Researcher: This site on a bacterial glyoxalase mixes small nonpolar side chains on helices and strands with charged loops. How can an antibody cover the greasy parts while satisfying the polar groups beside them?

The target is: MTNRSAPPSSVIPVLRYPDIVAVAAWLKTAFGFRERLRIGGNHRIQMHASGGHLVLHQADIEPSRSVSIMIRTDRIDELFETAVSHGAVALQAPQTHMFGERQCTLQDPFGQVWNFTQTVEDVDPASWGGEAIEL

The starting Fv is: VH: QVQLQESGPGLVKPSETLSLTCTVSGFSLTNYMLHWVRQAPGKGLEWLGVILYKDRINYNTPFTSRLTISVDTSKNQFSLKLSSVTAADTAVYYCARERALIFDHWGQGTLVTVSS VL: EIVLTQSPDFQSVTPKEKVTITCRASQSLDLFFHWYQQKPDQSPKLLIKHVSELESGIPSRFSGSGSGTDFTLTINSLEAEDAATYYCQQMGGTPYTFGQGTKLEIK

Here is the predicted structure of the unmutated complex.
Amino acid sequence: MTNRSAPPSSVIPVLRYPDIVAVAAWLKTAFGFRERLRIGGNHRIQMHASGGHLVLHQADIEPSRSVSIMIRTDRIDELFETAVSHGAVALQAPQTHMFGERQCTLQDPFGQVWNFTQTVEDVDPASWGGEAIEL
Amino acid sequence: QVQLQESGPGLVKPSETLSLTCTVSGFSLTNYMLHWVRQAPGKGLEWLGVILYKDRINYNTPFTSRLTISVDTSKNQFSLKLSSVTAADTAVYYCARERALIFDHWGQGTLVTVSS
Amino acid sequence: EIVLTQSPDFQSVTPKEKVTITCRASQSLDLFFHWYQQKPDQSPKLLIKHVSELESGIPSRFSGSGSGTDFTLTINSLEAEDAATYYCQQMGGTPYTFGQGTKLEIK
């Protein structure tokens, strides 16, 4: 059963910001996200985020640095350059890791930390010290 | 009270390096970016670049080959160096505080004259 | 680079008149568009953020509007203290840019 009023993803990050209208506008231009639904006179904004979904929640609170959102992309280098050109802070530039992912870390202008990852190789966890439990 | 204060020499000779410091107080450096903006006499405002506290973000402007922006967190100071100056670099230089892509506070500015 | 072009460059105005200043962007902008006031020998002061949001402490006679590439600053009943140069600014993409300024003088 589906409900058109709710994002269909199983895990939906709810991100609190002081000005979610400005955040939504920025996420559209910097990360290519799209608005899905606005609720309660811009009290909540649902976003399409790279095939998943998230909710922006209007609150008088700054984003926590203890949480980051990881987003998959097929074009990490292009995404990184676009985001920085729109004012994102590059905490870590794109680099390829031995576990087969190319990753970067960005902070949006409102303080939220985002990780982006692109799969570049299927790597056996044992080859870099990973322990497979239930893949 | 949020304060930003530019300081440096008022006069610099052509071909030398212009060096300025912005001393800040009254806010946490971890949540803000600092920008340099200049204004030639009788002209408009020109953005130069930006740095975030502790994160080495160089900003890229038309001045990339001549401009260095740095921070000294122990002194709450942000610095600008502009090399190989000419008379065209004569301006009032401002530091400005930014959060969420808005400049909400500006220093009072310091005039730098490039003259032989 | 996003170019901002203001109009007019200069306007001589009478107190209590309505004043309109326009700013045109070379590319479409969203909310990261602001207006500043700069009085002689002073640093710029934020007036309006996000197109239309009045900054705290700014008189309600100032208002902003617009979308896309066309933006407007309005002073509904000009006061003598409003004699200044006004700048629009975009922070939607680097390099961040300002309009060339509009100078208002009181007759």

Modeller: Every structure and binding effect here is computed rather than measured, and may be mistaken. Numbering is sequential along each chain. Antibody residues are marked heavy-chain or light-chain, and the template is the best design so far.

Researcher: What do light-chain G92F and G93K do?

Modeller: Predicted affinity increases greatly, and this becomes the template. Position 92 keeps its backbone hydrogen bond to target H86, while its new ring packs against T29 and H86. The lysine lies against target S85 and H86, which glycine only grazes. Together they probably fill vacant space along the helices.

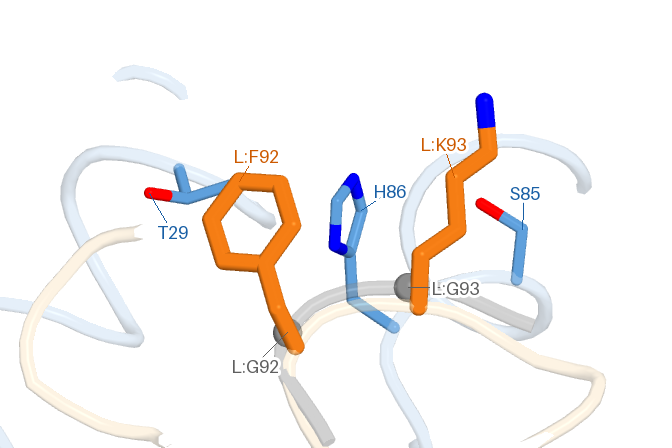
Light-chain G92F and G93K appear with old side chains gray, new ones orange, and target T29, S85 and H86 blue. The close-ups each come from a single predicted structure, whose polar contacts are dashed; some don't hold up in repeat predictions, and the text doesn't count them.

Researcher: And heavy-chain N31D with R56K?

Modeller: Computed binding is essentially unchanged, so the template stays. The lysine gains packing against target A90, but position 31 loses its faint touch on target E62, and contacts with target L91 and A25 disappear elsewhere.

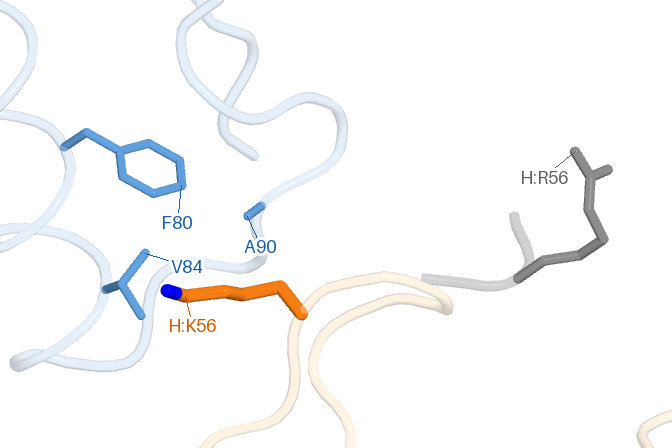
Heavy-chain R56K is shown near target V84 and A90, with the old binder overlaid on the new pose.

Researcher: What about light-chain L31I and F92L?

Modeller: That design scores below the template. Isoleucine trades target V21 for A22, leucine keeps the ring's partners, and light-chain D30 gains a salt bridge to target K28. Some packing is lost elsewhere, but the contacts don't clearly explain the drop.

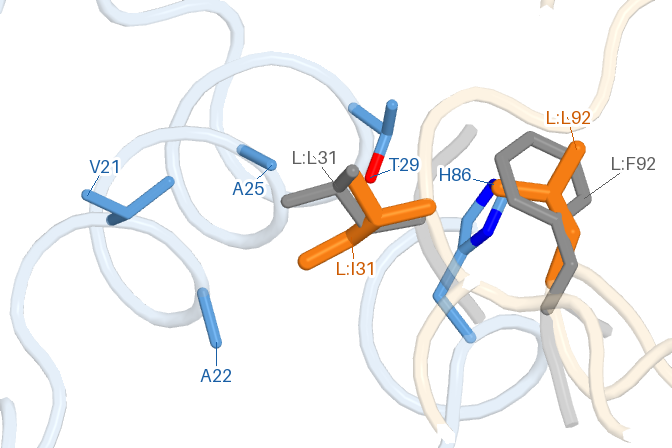
Light-chain F92L and L31I are shown with target V21, A22, A25, T29 and H86.

Researcher: Suppose light-chain D30F, L31V and F92L come together?

Modeller: Predicted binding is far weaker, and no reliable pose emerges. In the template, all three positions face the target helix running from V21 to T29. Reshaping them together may spoil that fit.

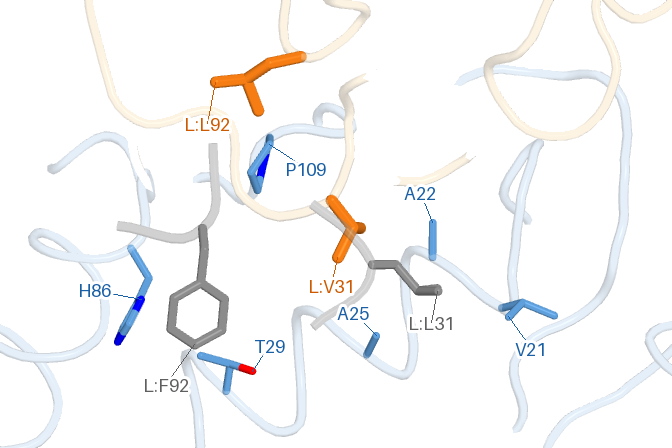
Light-chain L31V and F92L appear beside target V21, A25, T29 and H86.

Researcher: How do heavy-chain L52A and D55S fare with light-chain F32G?

Modeller: Computed binding goes down sharply, leaving the pose uncertain. The template's light-chain F32 nestles among target A22, A25, W26 and F110, so glycine plausibly leaves a hydrophobic cavity. The heavy-chain mutations, near target V89 and R65, may also contribute.

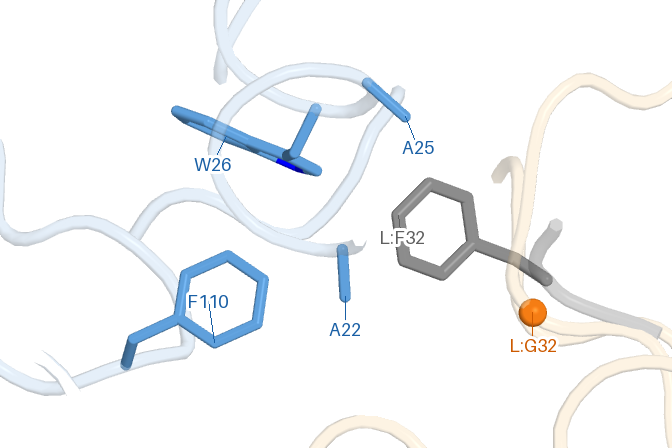
Light-chain F32G is overlaid on the earlier pose, among target A22, A25, W26 and F110.

Researcher: What happens with heavy-chain L52G and K54G plus light-chain T94L?

Modeller: Predicted binding is stronger, and all three enter the template. Light-chain L94 keeps the backbone-to-backbone hydrogen bond with target S85 and replaces threonine's side-chain bond with packing. Heavy-chain position 52 gives up target V89, while 54 has no stable contact either way. The glycines might let their loop settle differently, but no mutation is isolated.

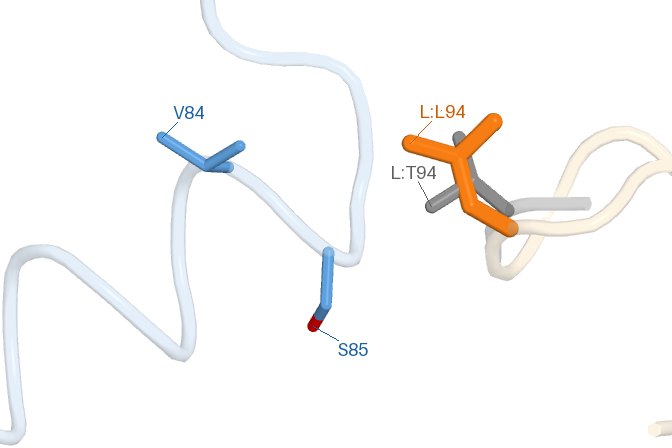
Light-chain T94L is drawn beside target V84 and S85.

Researcher: And heavy-chain I57T and L101A with light-chain Y96F?

Modeller: Predicted affinity decreases steeply, with no dependable pose. In the template, heavy-chain L101 rests on target P109, whereas the other two make little contact. Shortening the leucine may remove important nonpolar packing.

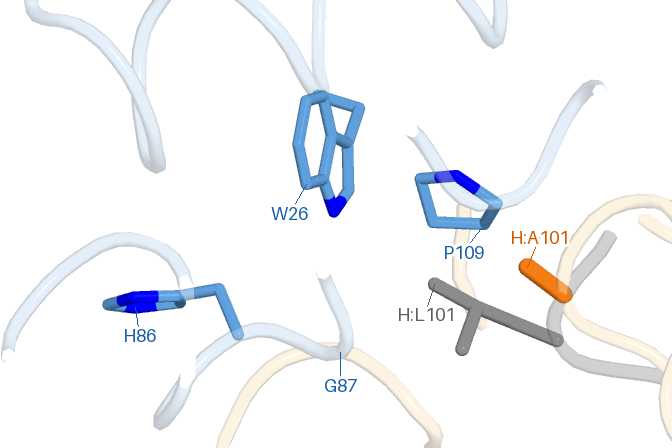
Heavy-chain L101A appears with target W26, H86, G87 and P109.

Researcher: What about heavy-chain Y53D with light-chain D30T and F92M?

Modeller: Computed binding goes down, despite a new salt bridge from the aspartate to target R65. Threonine stays peripheral, while methionine loses the packing on target T29 and H86 and the backbone hydrogen bond. A flexible chain may anchor that loop less well than a ring.

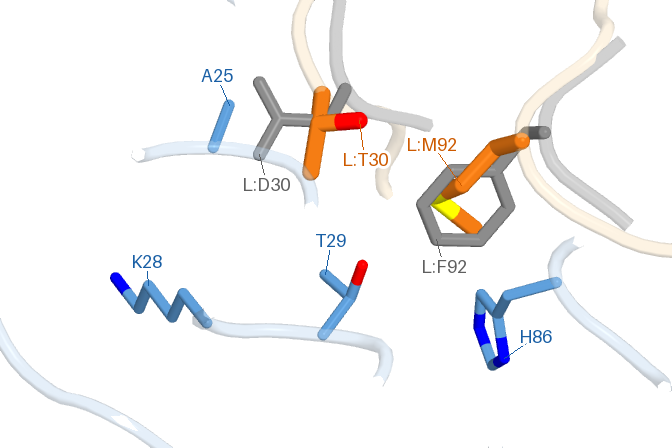
Light-chain F92M and D30T are shown with target A25, K28, T29 and H86.

Researcher: Take heavy-chain Y53H and R99Y with light-chain F92Y.

Modeller: This scores far below the template. Histidine gains a hydrogen bond to target Q107, and light-chain Y92 retains phenylalanine's contacts. Heavy-chain position 99, however, loses its salt bridge to target E62 and its hydrogen bond to the F110 backbone, making the missing arginine the likeliest cause.

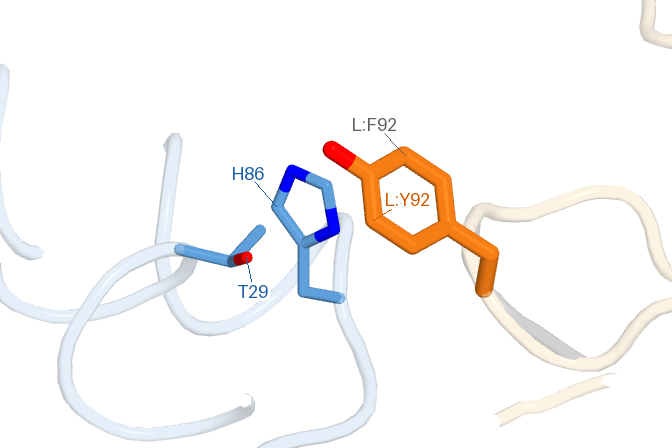
Light-chain F92Y is drawn with target T29 and H86.

Researcher: What comes of heavy-chain R56K and E98Q with light-chain L31I?

Modeller: Computed binding goes up, making this the template. Glutamine bonds to the backbone of target P109; its amide can donate a hydrogen to a carbonyl, which charged glutamate cannot. Lysine shifts from target A90 to L91, and isoleucine from V21 to A22. Nearby contacts rearrange, with heavy-chain Y53 gaining a hydrogen bond to target G111 while heavy-chain R99 and A100 lose theirs to F110 and P109. R56K and L31I appear earlier without benefit, which points toward E98Q, though in different company.

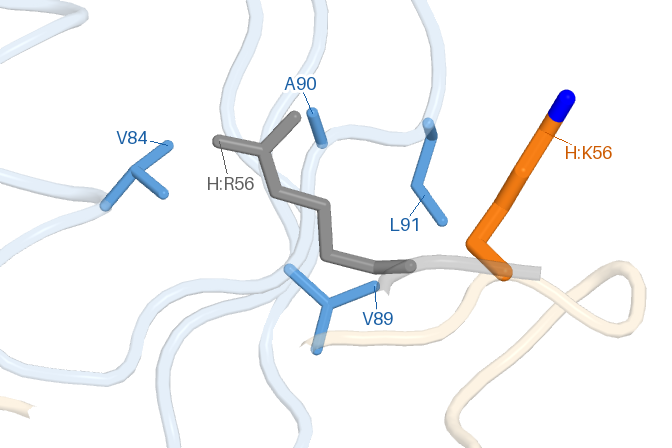
Heavy-chain R56K appears beside target V84, V89, A90 and L91.

Researcher: And heavy-chain G52P and R99F with light-chain F32W?

Modeller: Predicted binding is weaker. Tryptophan adds contact with target F110, and proline finds no steady partner. Phenylalanine packs against target P18 and F110 but forfeits arginine's salt bridges to D60 and E62. That loss, along with loosened contacts at heavy-chain Y53, may outweigh the gains.

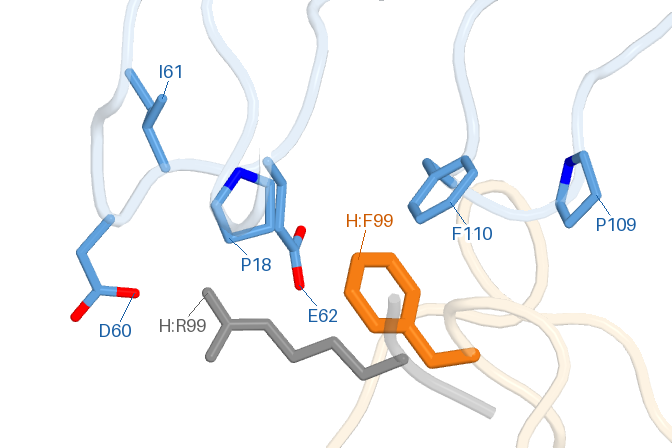
Heavy-chain R99F is shown among target P18, D60, E62 and F110.

Researcher: How about heavy-chain Y32E and N58L with light-chain F32L?

Modeller: Predicted affinity decreases. The glutamate loses tyrosine's packing on target E62, perhaps through charge repulsion, and heavy-chain L58 cannot make asparagine's hydrogen bond to the target's A88 backbone. Light-chain L32 still reaches target W26, but no longer A22 or A25.

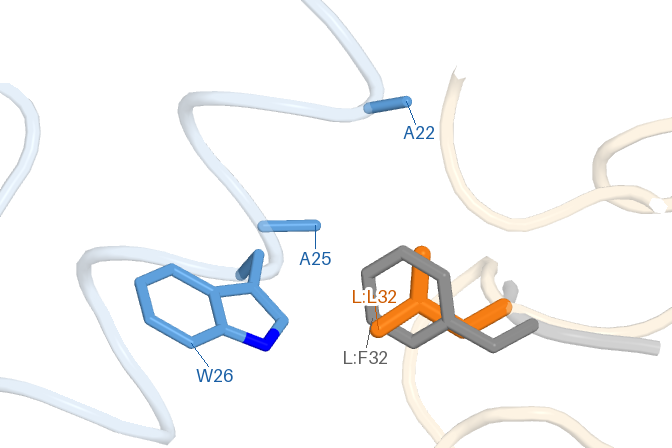
Light-chain F32L is drawn with target A22, A25 and W26.

Researcher: What do heavy-chain Y53D and N58W do with light-chain D30W?

Modeller: Computed binding goes down a long way, and the pose cannot be trusted. The template's heavy-chain Y53 now packs against target R65, L91, Q107, G111 and V113, a surface aspartate probably cannot cover. The bulky tryptophans could also interfere.

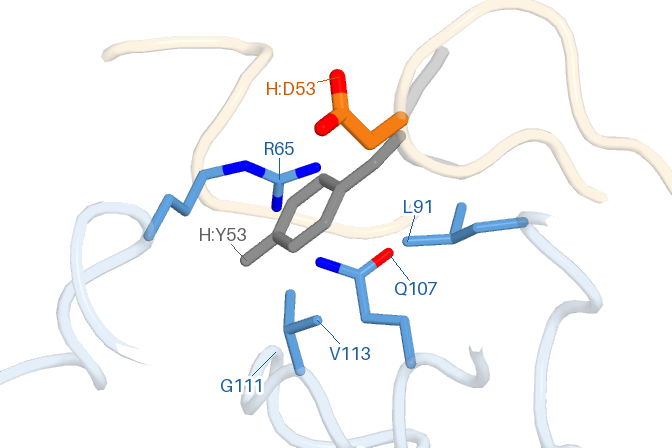
Heavy-chain Y53D appears among target R65, L91, Q107, G111 and V113.

Researcher: And heavy-chain L101F with light-chain F92H and L94W?

Modeller: The design scores far below the template. Phenylalanine reaches target A22, V23 and W26, and tryptophan bonds to the V84 backbone, but histidine loses T29. Heavy-chain Q98 also loses its bond to target P109, and heavy-chain R99 its bridge to E62. The added bulk may displace these polar pairs.

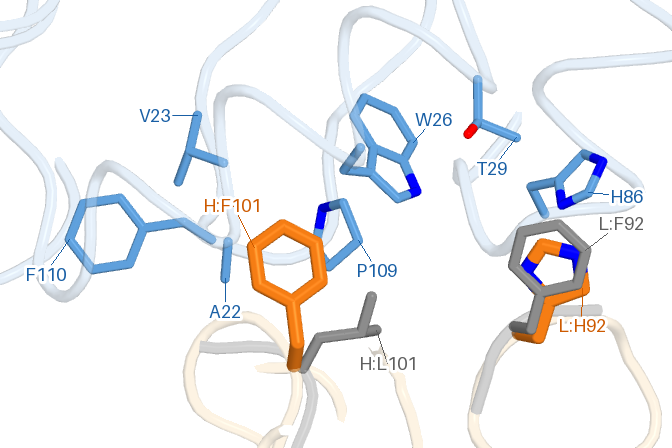
Heavy-chain L101F and light-chain F92H are shown with target A22, W26, T29, H86 and P109.

Researcher: Which design comes out best overall?

Modeller: The template carrying heavy-chain L52G, K54G, R56K and E98Q with light-chain L31I, G92F, G93K and T94L. Its predicted binding is far stronger than the starting design's, and its modelled interface is confident.

Its sequence is: VH: QVQLQESGPGLVKPSETLSLTCTVSGFSLTNYMLHWVRQAPGKGLEWLGVIGYGDKINYNTPFTSRLTISVDTSKNQFSLKLSSVTAADTAVYYCARQRALIFDHWGQGTLVTVSS VL: EIVLTQSPDFQSVTPKEKVTITCRASQSLDIFFHWYQQKPDQSPKLLIKHVSELESGIPSRFSGSGSGTDFTLTINSLEAEDAATYYCQQMFKLPYTFGQGTKLEIK

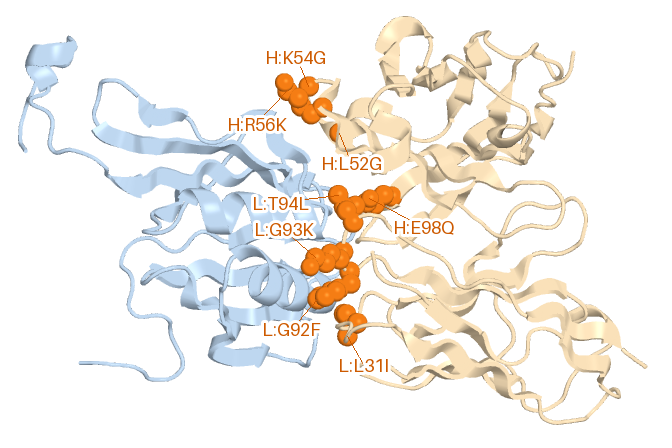
The whole complex shows the target pale blue, the binder pale orange, and side chains changed from the start as orange spheres.

Researcher: So what does this target want from a binder?

Modeller: The predictions favor covering its helices with light-chain phenylalanines at 32 and 92, supported by light-chain K93 and L94 and backbone hydrogen bonds to target S85 and H86. On the heavy chain, they favor tyrosine at 53 against the strands, hydrogen-bond donors at 58 and 98, arginine at 99 facing target D60 and E62, and a medium-sized hydrophobic residue at 101 against target P109.

They disfavor designs that replace those rings, trade the arginine for an aromatic residue, or shrink or enlarge heavy-chain L101. Because the mutations come in groups, each preference is an inference, but added contacts often fail to repay the loss of well-matched ones.